# A nanobody against a Paenibacillus DUF6711 protein

The target, a DUF6711 family protein from Paenibacillus: MISINGNTLPSPTTYKVSIQDLSKGERNVNGLLLLERIATKRKIDLGWKMLTQAQFATILTLVSAVFFEVEYQDPQAGRKTGTFYAGDRTAPALFYTNGVVQYSEVSFSIIER

The starting nanobody: QVQLQESGGGLVQPGGSLRLSCAASGDIFGILFGGWYRQAPGHQRELVAVKDIYGREVYTESVKGRFTISRDNARKMVYLQMNSLKPEDTAVYYCNAIVPEYRGGRLQPGDYWGQGTQVTVSS

The site spans a target helix carrying Q53, F56, A57, L60 and T61, a loop around P92, and strands bearing L94, Y96 and Y103. The binder's CDR1 and CDR3 lie mainly against the helix, while CDR2 reaches the loop and strands. Numbering is sequential along each chain, not by an antibody scheme.

All structures and binding effects here are model predictions, not experimental findings. Each candidate mutates the baseline, the best design so far, and is compared with it.

## CDR3 on the helix, CDR2 beside Y103

Would P109→N, replacing a binder proline that rests on target T58 and T61, disrupt binding? Yes, predicted binding suffers, and no reliable pose emerges. Asparagine may be a poor substitute for a compact ring that also stiffens CDR3.

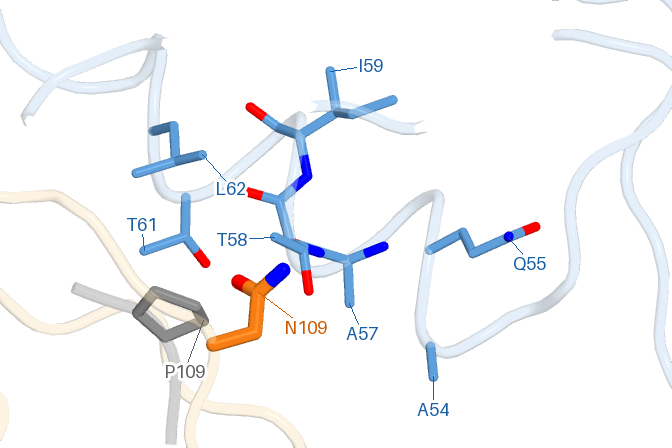
P109→N overlaid on the earlier pose near target T58 and T61, with the old side chain gray, the new one orange and target residues blue. Here and below, any dashes link polar atoms that lie close in one sampled model; the text follows the consensus of the predictions, so the two can differ.

Binder D52 hydrogen-bonds to target Y103, and its neighbour I53 grazes target L60. Is D52→E/I53→D better, worse or a tie? Worse, by prediction, with an uncertain pose. A longer acid might misplace the hydrogen bond, or a charge might sit badly near leucine; the pair cannot separate these.

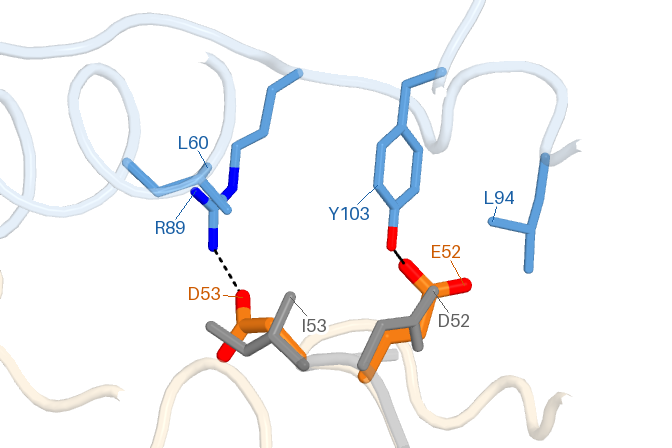
D52→E/I53→D with target L60, R89, L94 and Y103.

Binder P100 only brushes target T61. What does P100→Y do to complex formation? It is predicted to be disfavoured, and the binder has no convincing placement. A large aromatic ring may not fit here.

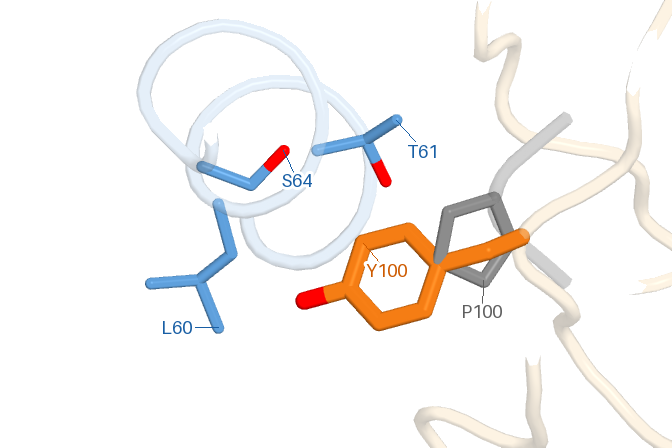
P100→Y with target L60, T61 and S64.

Would the smaller P100→L, at that same glancing contact, disrupt binding? Yes, predicted binding drops and the pose is again unresolved. Extra hydrophobic bulk does not seem to help beside T61.

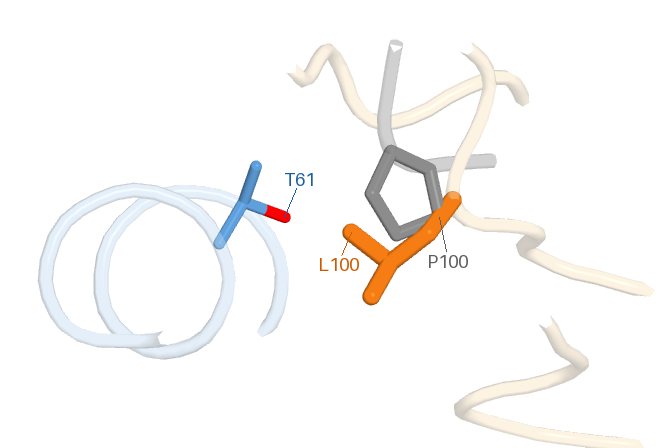
P100→L with target T61.

Binder Y54 lies against target F56, A91 and P92. Is Y54→K better, worse or a tie? Worse, in the model, with no dependable pose. A charged chain probably suits this nonpolar patch poorly.

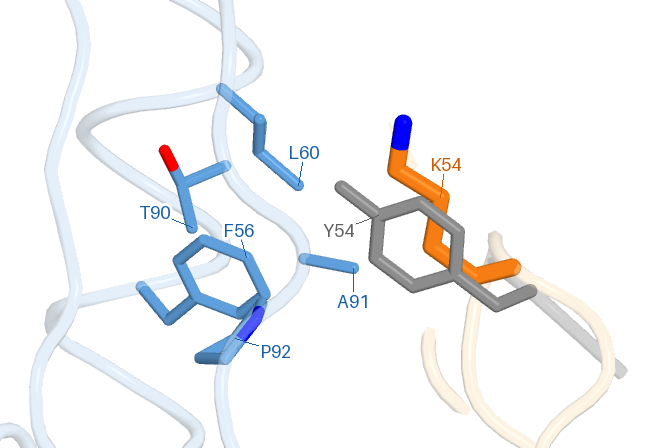
Y54→K with target F56, L60, A91 and P92.

How does D52→R, at the binder's hydrogen bond to target Y103, affect complex formation? The prediction goes against it, and the placement is doubtful. Both substitutions at 52 lengthen the side chain, so aspartate's short reach may matter.

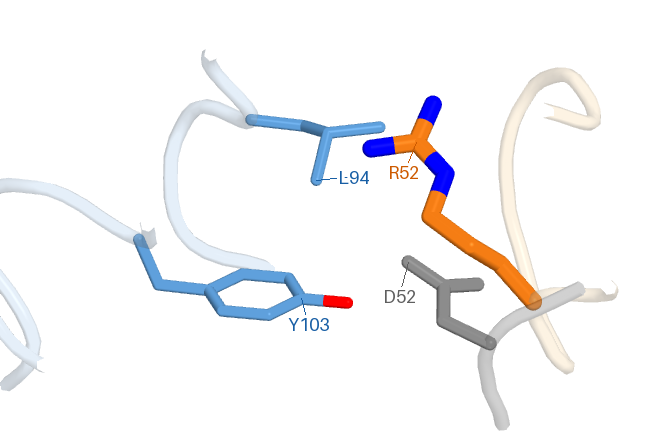
D52→R overlaid on the earlier pose, with target L94 and Y103.

Would Y54→N, removing the ring from target F56, A91 and P92, disrupt binding? No, predicted binding looks about the same, although the pose is unreliable and contacts cannot explain the tie. A small neutral residue may be easier to accommodate than lysine. The baseline keeps tyrosine.

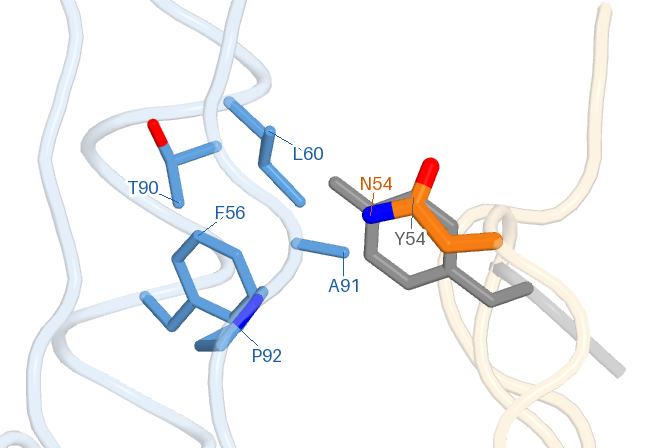
Y54→N with target F56, A91 and P92.

## Around target T61

Is P109→G, stripping away the side chain that meets target T58 and T61, better, worse or a tie? Worse, as computed, and without a settled pose. Like asparagine, glycine gives up proline's ring, plausibly costing both packing and rigidity.

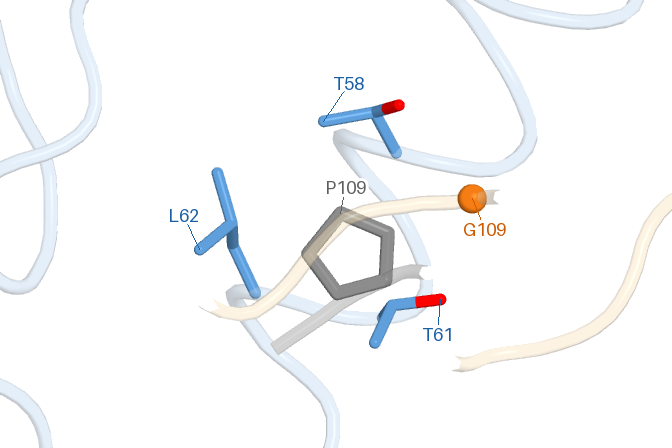
P109→G with target T58, T61 and L62.

What does P100→Q, where the proline skims target T61, do to complex formation? It is predicted to be favoured, and Q100 enters the baseline. The glutamine packs against T61 and hydrogen-bonds to it. Elsewhere, binder I98 gains target Q53 while binder L32 leaves T61. Since tyrosine and leucine fare worse, the likely benefit is a flexible amide suited to threonine, rather than simply removing proline.

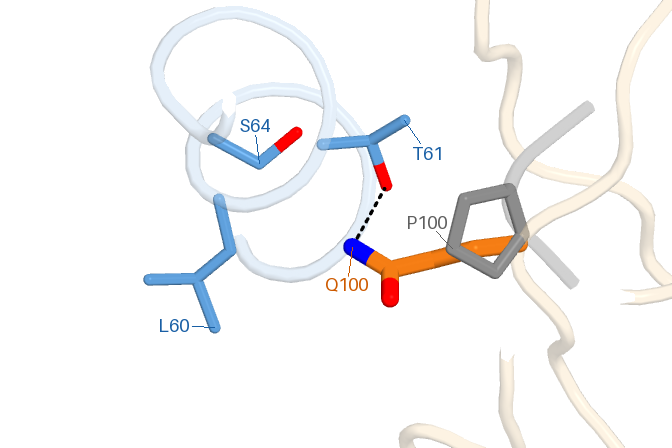
P100→Q with target L60, T61 and S64.

Binder V58 touches target L94, Y96 and V101, while P109 sits on T58 and T61. Would V58→Y/P109→Y disrupt binding? Yes, the predicted loss is large, and no clear pose remains. Either ring could crowd the interface, though the result fits the earlier losses at 109.

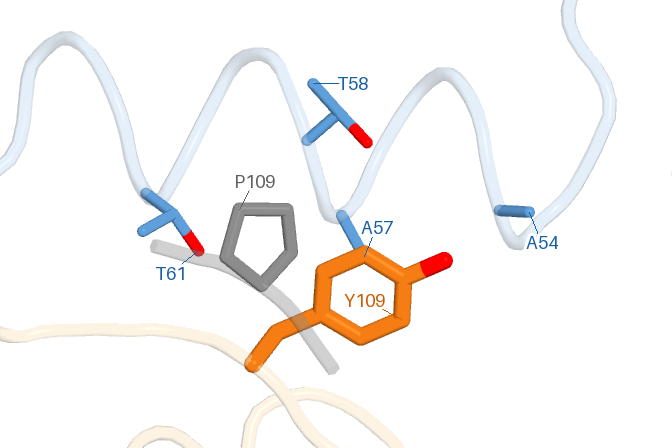
P109→Y with target A57, T58 and T61.

## The P92 loop and the Q53 end of the helix

Binder R56 hydrogen-bonds to the backbone of target P92 and leans on L94. Is R56→Q better, worse or a tie? Better, by prediction, so the baseline takes it. Glutamine keeps the P92 bond, adds one to L94's backbone, and packs on A93 and L94. Binder V50 now meets target V101, and D52 packs on L94 and Y103, although Q100's packing on T61 and binder R106's contact with target N5 lapse. The shorter, neutral side chain may let CDR2 settle closer.

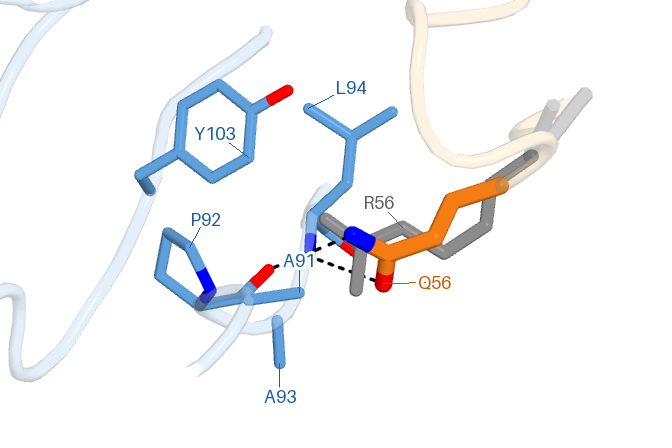
R56→Q with target P92, A93 and L94.

Binder F33 nestles against target Q53, A57 and Y103. How does F33→K affect complex formation? It is predicted to be strongly disfavoured, with no trustworthy pose. Lysine probably brings a charge into a spot that needs a hydrophobic ring.

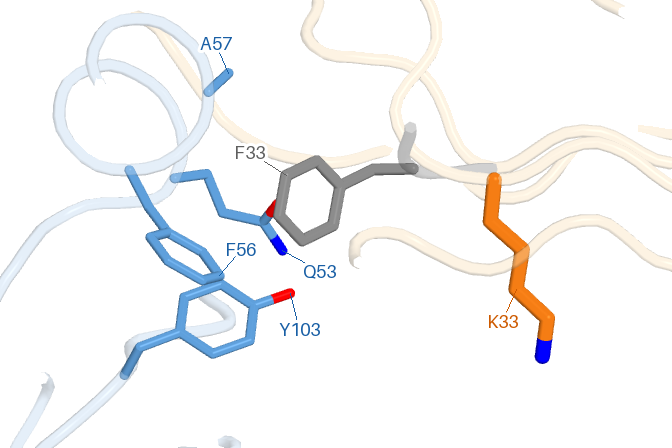
F33→K with target Q53, F56, A57 and Y103.

Would I98→F, at a binder residue touching target Q53, disrupt binding? No, it enhances predicted binding and joins the baseline. Phenylalanine covers Q53, A54 and A57, and binder F33 regains target F56. The small alanines likely leave room for a ring to lie against the helix.

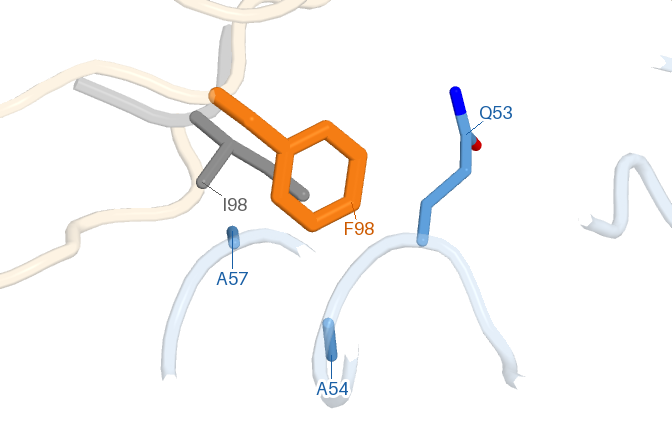
I98→F with target Q53, A54 and A57.

## The surface around target F56

Binder Y54 contacts target F56, A91 and P92, and binder L107 contacts T61. Is Y54→R/L107→F better, worse or a tie? Far worse, in the model. Arginine retains only A91, phenylalanine meets target S64 instead of T61, and Q100 loses its hydrogen bond. Both ends of the interface seem disturbed, so neither mutation can take the blame alone.

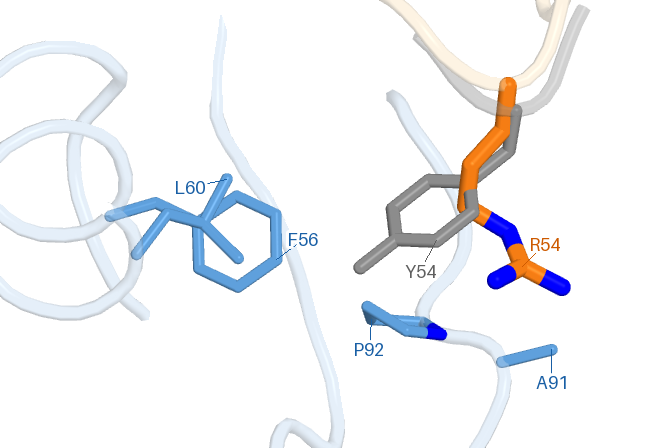
Y54→R with target F56, L60, A91 and P92.

What does Y54→W/V58→L do to complex formation, with Y54 on that same patch and V58 on target L94 and Y96? It is predicted to be favoured, and both mutations carry forward. Tryptophan keeps tyrosine's partners, adds L60, R89 and T90, and hydrogen-bonds to R89's backbone. Leucine adds F95 to valine's contacts.

Binder L47 also gains a backbone hydrogen bond to target Y96, Q56 reaches A91, and Q100 packs on T61 again, while D52 and Q56 let go of L94. Broader nonpolar coverage probably helps, but each mutation's share is unknown.

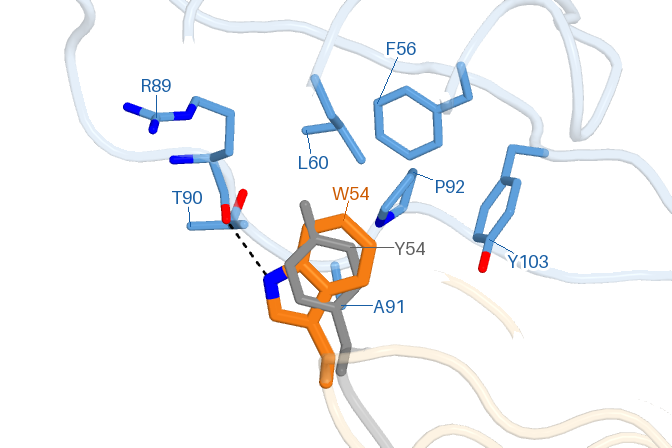
Y54→W with target F56, L60, R89, T90, A91 and P92.

Binder F33 now touches target Q53, F56, A57, L60 and Y103. Would F33→W disrupt binding? Yes, predicted binding falls sharply. Tryptophan hydrogen-bonds to Y103 and Q56 recovers L94, but positions 33 and 54 both lose L60, F98 loses A57, and Q100 no longer packs on T61. The larger ring seems to pry its neighbours off the helix.

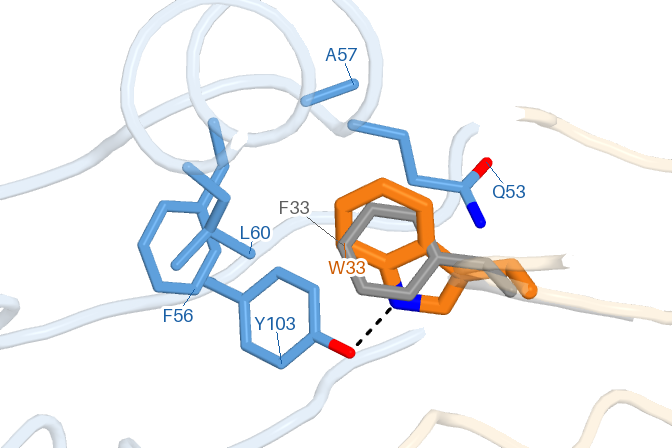
F33→W with target F56, A57, L60 and Y103.

Binder L32 rests on target A57, and F98 on Q53, A54 and A57. Is L32→P/F98→G better, worse or a tie? Far worse, as computed, and the pose shifts. Proline just skims Y103, glycine makes no stable contact, and F33 loses F56, L60 and Y103. Lost helix packing, a bent CDR1 or both could be responsible.

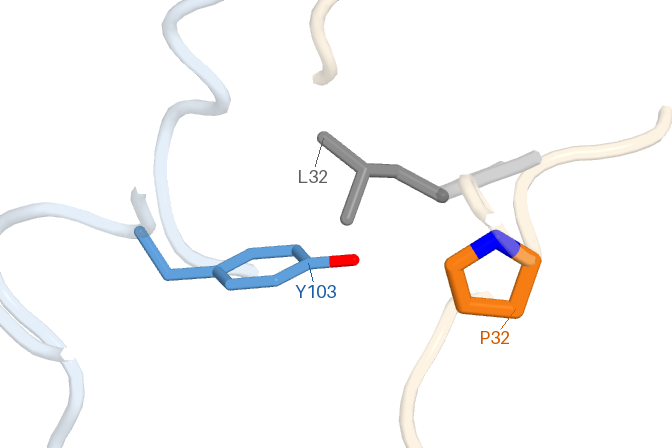
L32→P with target Y103, the old binder overlaid on the new pose.

## What this target asks of a binder

The best design carries Y54→W/R56→Q/V58→L/I98→F/P100→Q. It is predicted to bind far better than the start, with a confidently modelled interface.

Its sequence: QVQLQESGGGLVQPGGSLRLSCAASGDIFGILFGGWYRQAPGHQRELVAVKDIWGQELYTESVKGRFTISRDNARKMVYLQMNSLKPEDTAVYYCNAFVQEYRGGRLQPGDYWGQGTQVTVSS

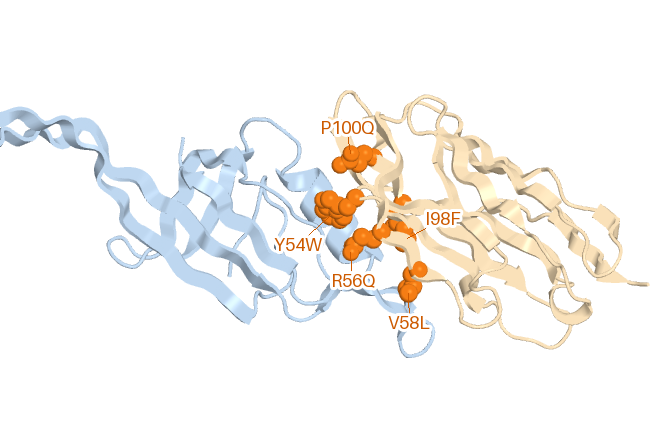
The final complex, with the target pale blue, the binder pale orange and side chains that differ from the start as orange spheres.

The predictions favour a hydrophobic centre. Binder F33 sits among target F56, A57, L60 and Y103, and F98 covers the helix alanines. W54 spans helix and loop while L58 lies on the strands, a pair supported only in combination.

Around that centre, they favour well-placed hydrogen bonds: binder D52 to target Y103, Q56 to the P92 backbone, and Q100 to T61. Proline is the preferred residue among those tried at 109.

The predictions argue against lysine or tryptophan at 33, positive charge at 54, longer charged residues at 52, and leucine or tyrosine at 100. Added bulk appears to pay only where the target leaves room for it.